# Substitutions in a minibinder against Peptidase M52

An arginine in a loop just beyond a helix marked this site on Peptidase M52 from Mycobacteriaceae, offering both a positive charge and a long stem to lean against. Beside it lay a second arginine, a patch of leucines and alanines, and two aspartates.

Target sequence: MTPRVVVIGLGNAYRRDDGVGLAVADEVARTAPPDVGVHAGVRDSSQLLDLWVGAEAAILVDATVGPLGEPGRIRRITPDAVATTRTTSSHGLDVAAALALGETLRRNPSRVVLYTVDVADCGYGIGLTSDVAATVPAVAAAVIAEARAATAAPCGTARHPR

Starting binder, 78 residues: MFKGEKLIMEIEFEYYTLYAYKYENKKKIRKTFLIEDKKGKILVVKVTYKKGDKKEEEYLEKAWEQIKEIIEEIKKEQ

Computed backbone of the complex, before any changes:
Amino acid sequence: MTPRVVVIGLGNAYRRDDGVGLAVADEVARTAPPDVGVHAGVRDSSQLLDLWVGAEAAILVDATVGPLGEPGRIRRITPDAVATTRTTSSHGLDVAAALALGETLRRNPSRVVLYTVDVADCGYGIGLTSDVAATVPAVAAAVIAEARAATAAPCGTARHPR
Amino acid sequence: MFKGEKLIMEIEFEYYTLYAYKYENKKKIRKTFLIEDKKGKILVVKVTYKKGDKKEEEYLEKAWEQIKEIIEEIKKEQ
């Protein structure tokens, strides 16, 4: 049974800063509420469909390499923005593609959010650069806050306060 | 390419490319998935269901299980 909220760290720990999503997922796993599922080390975007099927919300964390990147900069991207931008996840994984596949198969959660961290170095090797490593606690805190807000949301039909 | 089907998705993954096509008329939907490995071999999964069928999720789940079996076989051959 899939938790109502899942946090999924994307990337490759053997590619320096491309491991930032995994580092954030590890940090989230230590501090998140026990009813939040946390997964790290996803290498094939088709695996996302199995990790998030049945969940109400999926919160993804990944690295982004951009020409105007600011190492350590945190962005929160919704599915609409992912579909209309050329922001992509780590090498070999494409969140937009996974969303399209999941839509075709009707396996997407009702809410998907992507947090990205701009990275400096994705060469071969283990370990984050100092600017990227320094952001991990802040990204994890934002992800936990998002997860808590999602778990507090009513399941199904809700009566609104004003 | 099949007659009356529209390409709705093309995704390149590490070991294969996945295409999805949709045929739709007044009463039914057919989705056709083509999985092409890096050698150019193509395997096909098709699912057809009536619009509004309450078993739609069940049919799509079975299609996904077949697609995963194909992907697993492709990965074994890498």
């Amino acid at each position: 049974m899939t938790p109502r909220v899942v946090v999924i760290g994307l990337g490759n720990a053997y590619r320096r800063d491309d491991g930032v999503g995994l580092a954030v997922a590890d940090e989230v796993a230590r501090t998140a509420p026990p009813d939040v599922g946390v997964h790290a080390g996803v290498r094939d975007s088709s695996q996302l469909l199995d990790l998030w099927v049945g969940a109400e919300a999926a919160i993804l964390v990944d690295a982004t390499v951009g020409p105007l990147g600011e190492p350590g900069r945190i962005r929160r991207i919704t599915p609409d923005a992912v579909a209309t931008t050329r922001t992509t996840s780590s090498h070999g994984l494409d969140v937009a593609a996974a969303l399209a596949l999941g839509e075709t198969l009707r396996r997407n959660p009702s809410r998907v959010v992507l947090y990205t961290v701009d990275v400096a170095d994705c060469g071969y090797g283990i370990g984050l650069t100092s600017d990227v490593a320094a952001t991990v606690p802040a990204v994890a805190a934002a992800v936990i806050a998002e997860a808590r807000a999602a778990t507090a949301a009513p399941c199904g039909t809700a009566r609104h306060p004003r | 390419m099949f007659k009356g089907e529209k390409l709705i998705m093309e995704i390149e993954f590490e070991y294969y490319t996945l295409y999805a096509y949709k045929y739709e008329n007044k009463k039914k939907i057919r989705k056709t998935f083509l999985i092409e490995d890096k050698k150019g071999k193509i395997l096909v999964v098709k699912v057809t269901y009536k619009k509004g069928d309450k078993k739609e999720e069940e049919y799509l789940e079975k299609a996904w299980e077949q697609i995963k079996e194909i992907i697993e076989e492709i990965k074994k051959e890498q």

All structures, and all verdicts on whether binding rose, fell or held, were computed rather than measured.

At the start, the binder's strands laid M9, I11, L18 and F33 against the target's helical surface from A97 to L105. The binder's helix added L60 and W64, along with salt bridges to target D44, D50, R106 and R107. Every substituted position below belongs to the binder.

Design 1. I to V at position 8 trimmed a strand residue that grazed target T104, and E to D at position 61 shortened a helix residue paired with target R107. With these substitutions, predicted binding improved, and this became the best design so far. Both contacts persisted, leaving the gain unexplained.

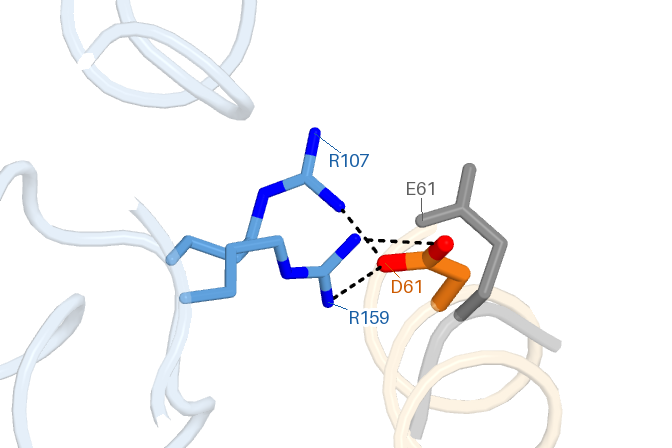
E to D at position 61 near target R107 and R159, with the old side chain gray, the new one orange and target residues blue. Here and below, any dashes link polar atoms that lie close in one sampled model; the description keeps to bonds found in a majority of the models.

Design 2. I to E at position 42 changed a strand residue without a lasting target contact, while D to E at position 61 lengthened the partner of target R107. Swapping these in left a far weaker predicted binder. E61 kept the salt bridge and E42 found no partner. A charge in place of isoleucine may have unsettled the binder's own fold.

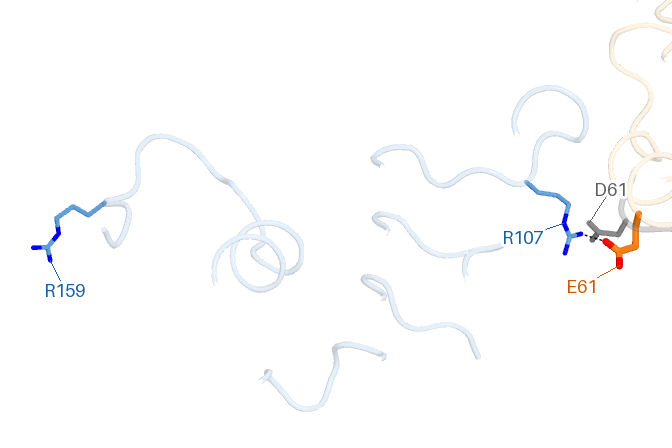
D to E at position 61, with target R107 and R159.

Design 3. M to E at position 9 and A to R at position 20 altered two strands, where M9 had rested on target A100 and L101 and A20 had brushed target T104. Per the model, the pair probably lowered affinity greatly. The binder could not be placed reliably, perhaps because charges are costly to bury against a nonpolar patch.

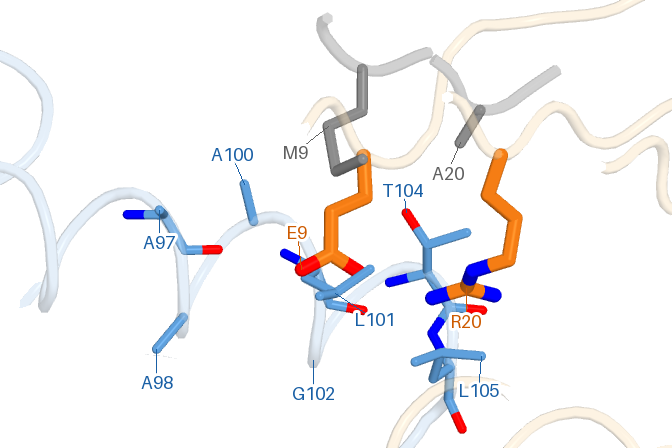
M to E at position 9 and A to R at position 20, overlaid on the earlier pose near target A100, L101 and T104.

Design 4. I to V at position 11 shortened a strand contact with target A97, and L to A at position 60 shortened a helix contact with target L105 and R106. Following these substitutions, the binder was predicted to bind far more weakly. No dependable arrangement emerged. Both removed nonpolar surface, so either could have loosened the fit.

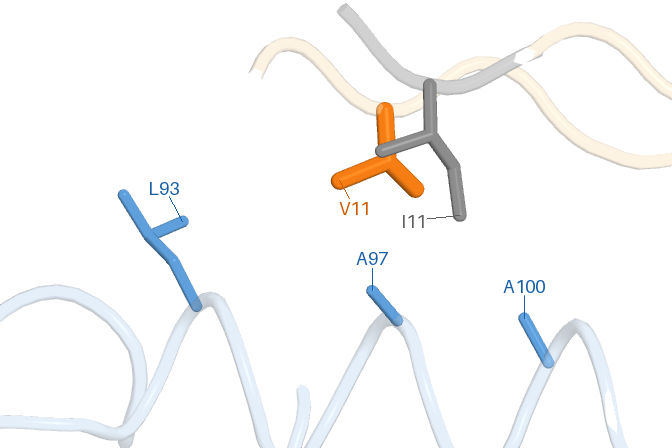
I to V at position 11, with target L93, A97 and A100.

Design 5. This combined R to N at position 30, E to D at position 57 and W to Y at position 64. Strand residue R30 had no stable target partner. On the helix, E57 paired with target R159, while W64 nestled among target S46, L49, L101, L105 and R107 and hydrogen-bonded to D50. With all three, modelled binding weakened sharply. The geometry was uncertain, but tyrosine may have failed to fill the space of tryptophan's double ring.

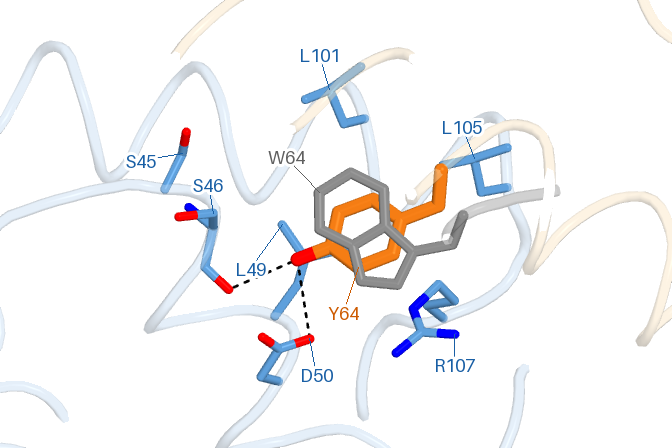
W to Y at position 64, with target S46, L49, D50, L101, L105 and R107.

Design 6. E to R at position 56 reversed the helix charge paired with target R106, and W to K at position 64 replaced the ring among the target's leucines. The swap left a binder expected to be much weaker. No trustworthy placement was found. Repulsion from the target's arginines and loss of the ring were both plausible causes.

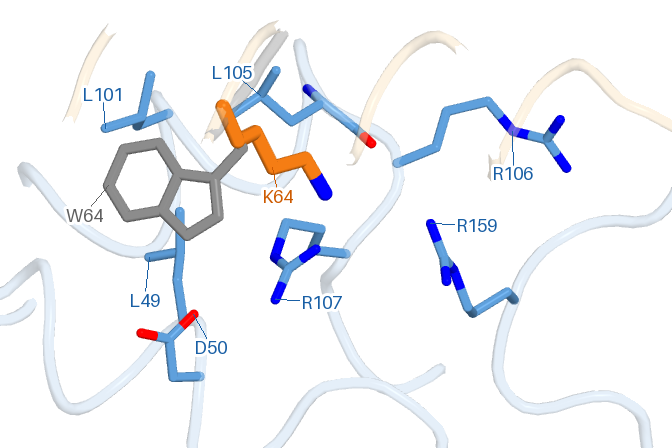
W to K at position 64, overlaid on the earlier pose near target L49, D50, L105 and R107.

Design 7. E to Q at position 57 neutralized the partner of target R159, and L to Q at position 60 replaced the leucine against target L105 and R106. The model suggested a steep fall in affinity. Q57 leaned on target R106 and hydrogen-bonded to the backbone there and at L105, but Q60 only skimmed the surface, and binder E56 stopped resting against R106. The new hydrogen bonds apparently could not repay the lost packing.

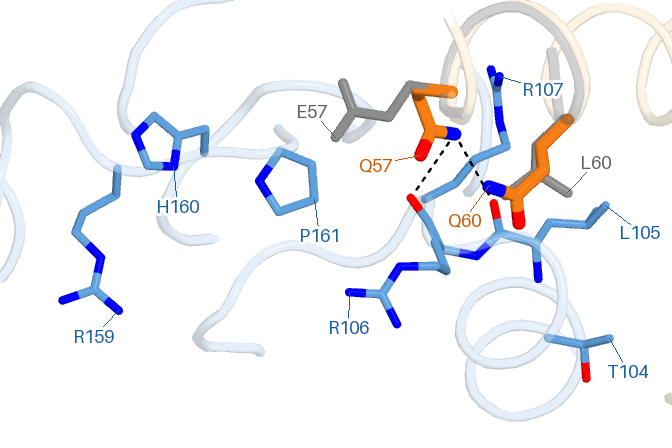
E to Q at position 57 and L to Q at position 60, with target L105, R106 and R159.

Design 8. E to L at position 56 and K to W at position 68 replaced helix residues that formed salt bridges with target R106 and D50, respectively. Afterward, the binder bound far more weakly in the prediction. Its position was unresolved, but these charged target residues probably favored opposite charges over nonpolar bulk.

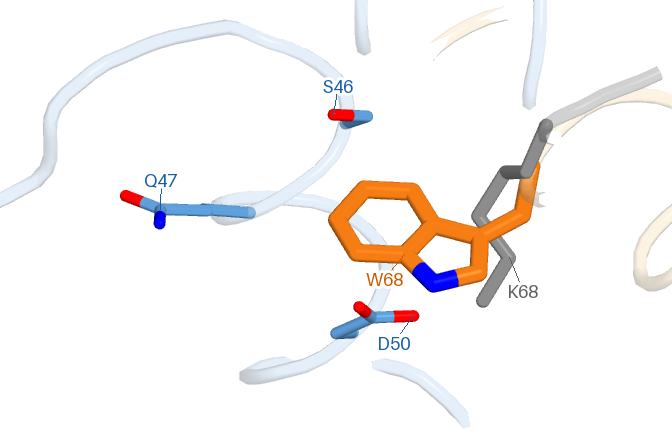
K to W at position 68, with target S46, Q47 and D50.

Design 9. The helix received E to Y at position 57, L to F at position 60 and W to Y at position 64. The old residues had met target R159, the L105 and R106 pair, and the surface around L49, respectively. With these rings, computed binding weakened greatly. No reliable complex resulted, suggesting that aromatic character alone could not replace a matching shape.

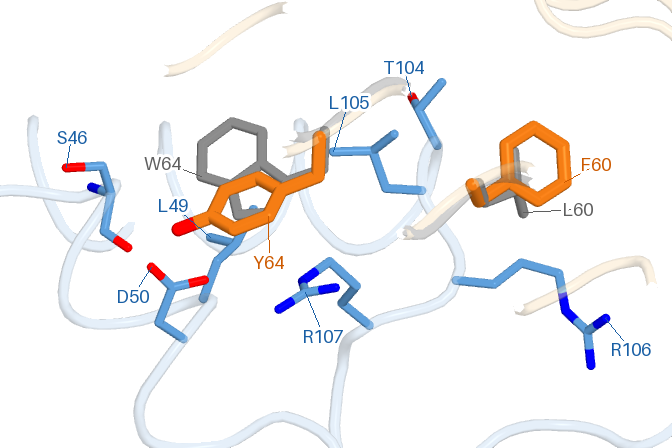
W to Y at position 64 and L to F at position 60, overlaid on the earlier pose near target L49, D50, L105 and R106.

Design 10. F to S at position 33 replaced a strand ring covering target T104 and L105, and E to A at position 56 removed the acid beside target R106. Swapping in these small residues left a far weaker predicted binder. The model could not settle its placement. Lost nonpolar cover, the missing salt bridge or both may have been responsible.

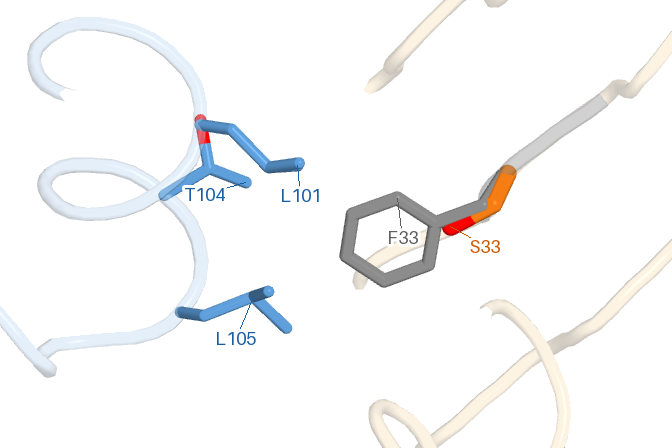
F to S at position 33, overlaid on the earlier pose near target L101, T104 and L105.

Design 11. E to K at position 57 and D to E at position 61 changed the partners of target R159 and R107, respectively. Per the model, they probably lowered affinity. E61 held its bridge, but K57 had no lasting contact, and binder K31 now sat near target R106. Extra positive charge likely suited this arginine-rich edge poorly.

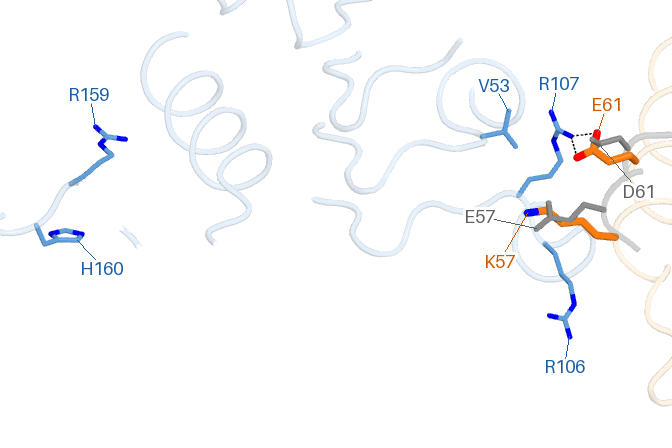
D to E at position 61 and E to K at position 57, with target R106, R107 and R159.

Design 12. E to D at position 57 shortened the acid reaching target R159, and W to F at position 64 shrank the ring beside target L49 and D50. Following these substitutions, the binder was expected to bind much more weakly. Its contacts could not be trusted. Phenylalanine lacks tryptophan's breadth and hydrogen-bond donor, a plausible cause, although D57 was also present, as in design 5.

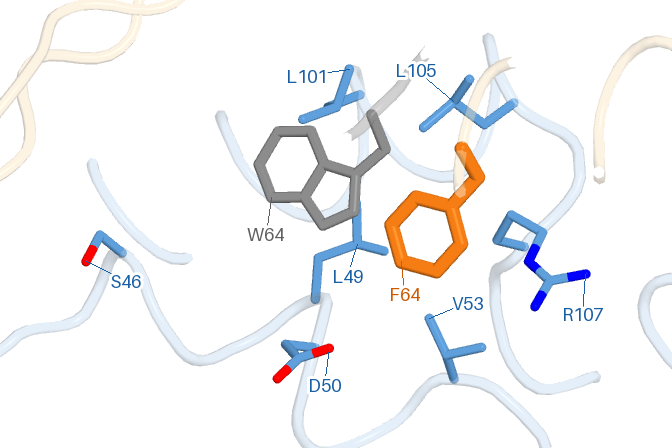
W to F at position 64, with target S46, L49, D50, L101 and L105.

Design 13. E to Q at position 10 neutralized a strand residue without a regular target contact, and E to L at position 57 replaced the acid paired with target R159. With both, predicted binding improved, giving a new best design so far. Q10 stayed unengaged, L57 lay against target R106, R159, H160 and P161, and binder E56 hydrogen-bonded to the backbone of target R162. Broader packing may have outweighed the salt bridge, though neither substitution was tested alone.

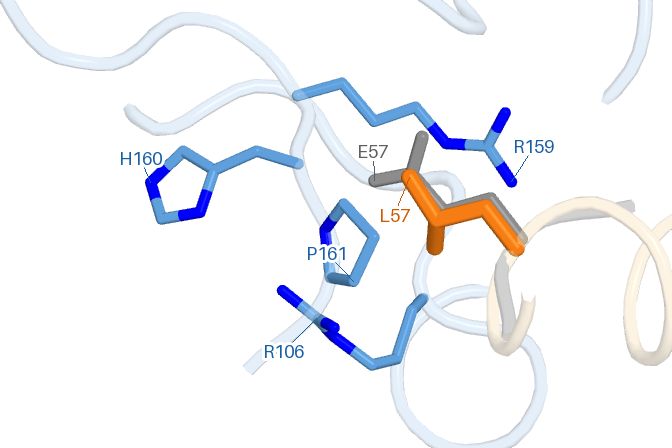
E to L at position 57, with target R106, R159, H160 and P161.

Design 14. This combined M to A at position 9, F to S at position 13 and D to E at position 61. M9 had covered target A100 and L101, loop residue F13 had grazed target S45, and D61 had bridged target R107 and R159. The swaps left a stronger predicted binder, now the best design so far. A9 kept both contacts, S13 brushed target D44, and E61 bridged only R107. The binder shifted, bringing its V8 onto target T104, its I11 onto target L101 and its Y16 into a hydrogen bond with target D44. Smaller side chains may have let the sheet settle closer.

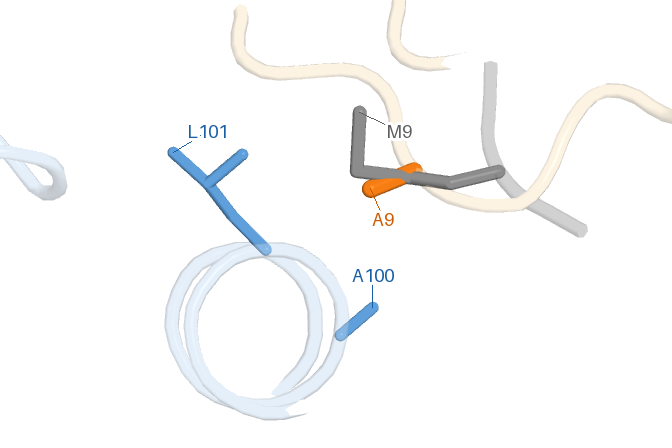
M to A at position 9, with target A100 and L101.

Design 15. Y to L at position 16 replaced a loop residue hydrogen-bonded to target D44 and S46, and A to R at position 20 enlarged a residue just reaching target L101. According to the model, affinity probably dropped greatly. No clear binding mode remained. Leucine's side chain cannot make those hydrogen bonds, and arginine may have crowded the nonpolar patch, as it may have in design 3.

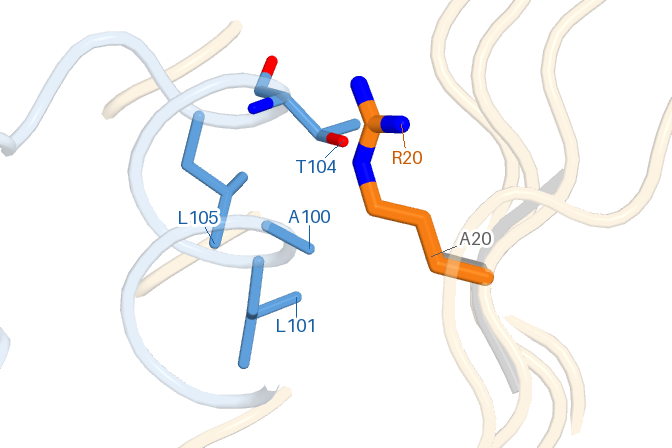
A to R at position 20, overlaid on the earlier pose near target A100, L101, T104 and L105.

Design 16. I to F at position 11 enlarged a contact with target S45, A97 and L101, while W to D at position 64 replaced the ring spanning target S46, L49, D50, L105 and R107. Afterward, the modelled binder bound far more weakly. F11 added target S46 and A98, and D64 touched target L105 and bridged R107, but binder Y16 lost its hydrogen bonds. The gains seemingly could not offset the missing ring and disturbed loop contacts.

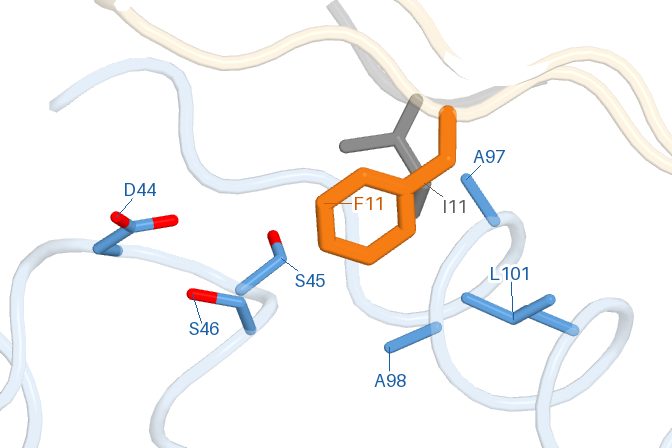
I to F at position 11, with target S45, S46, A97, A98 and L101.

Design 17. The helix took E to D at position 56, L to F at position 60 and E to P at position 61, where the old residues had gripped target L105, R106 and R107. With these substitutions, predicted binding weakened. D56 still bridged target R106 without lying along it, F60 kept leucine's partners, and P61 hardly reached target R107. The lost salt bridge and proline's tendency to disrupt helices were likely contributors.

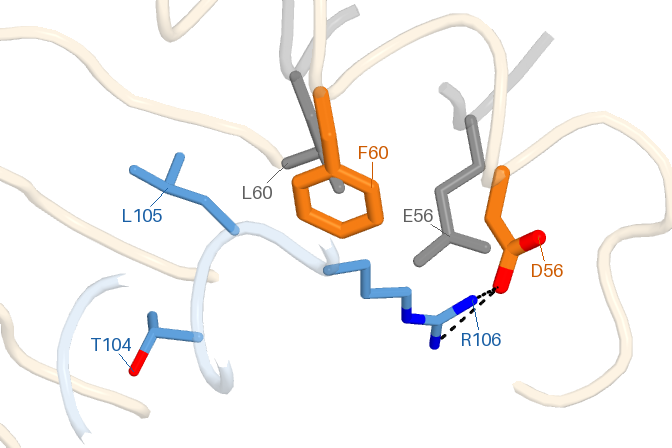
L to F at position 60 and E to D at position 56, with target T104, L105 and R106.

Design 18. Y to R at position 16 replaced the partner of target D44 and S46, and L to Y at position 57 enlarged the residue against target R106. Swapping them in left a much weaker binder in the prediction. Its placement was uncertain. Despite its complementary charge, arginine may have missed tyrosine's geometry, or the new ring at position 57 may have fitted badly.

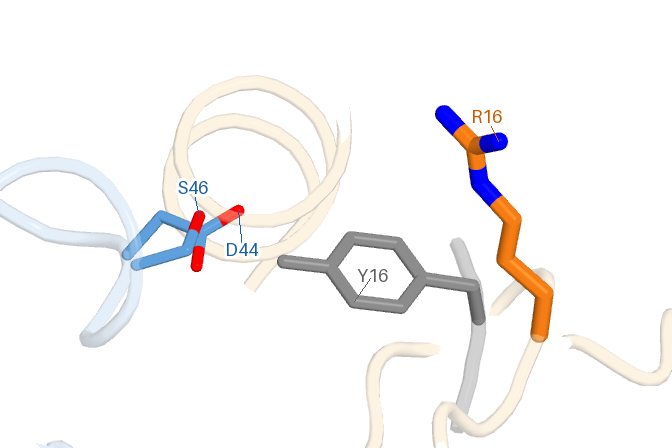
Y to R at position 16, overlaid on the earlier pose near target D44 and S46.

Design 14 was the best overall, predicted to bind far better than the start, with a confidently modelled interface. It carried V8, A9, Q10, S13 and L57, while position 61 had returned to E.

Final sequence: MFKGEKLVAQIESEYYTLYAYKYENKKKIRKTFLIEDKKGKILVVKVTYKKGDKKELEYLEKAWEQIKEIIEEIKKEQ

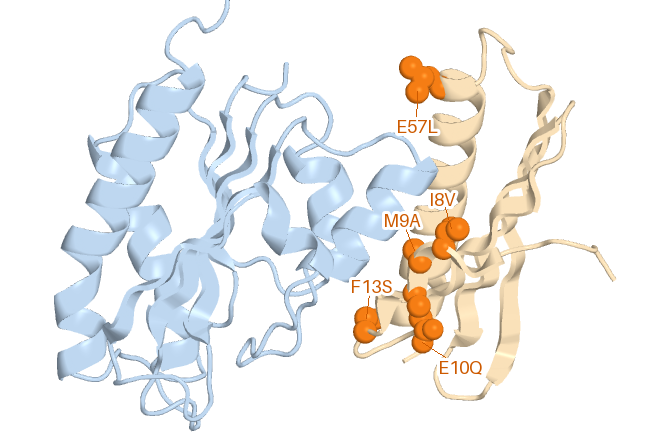
The final complex, with the target pale blue, the binder pale orange and side chains that differ from the start as orange spheres.

The predictions favored a nonpolar center with complementary charges around it, although substitutions always came in groups, so individual roles remained inferences. On the binder's helix, they favored tryptophan at position 64 to span the target's leucines and hydrogen-bond to its D50, and leucines at 57 and 60 against the target's L105 and R106 stretch. Acids at 56 and 61 matched target R106 and R107, while lysines at 68 and 75 matched target D50 and D44, though 75 was never varied.

On the binder's sheet, they favored compact nonpolar residues at 8, 9 and 20, with I11, L18 and F33 covering the target helix and the loop's Y16 hydrogen-bonding to target D44 and S46. They argued against charges on that nonpolar face, added positive charge near the target's arginines, proline in the helix, small or polar residues at 33 and 60, and every tested replacement of W64.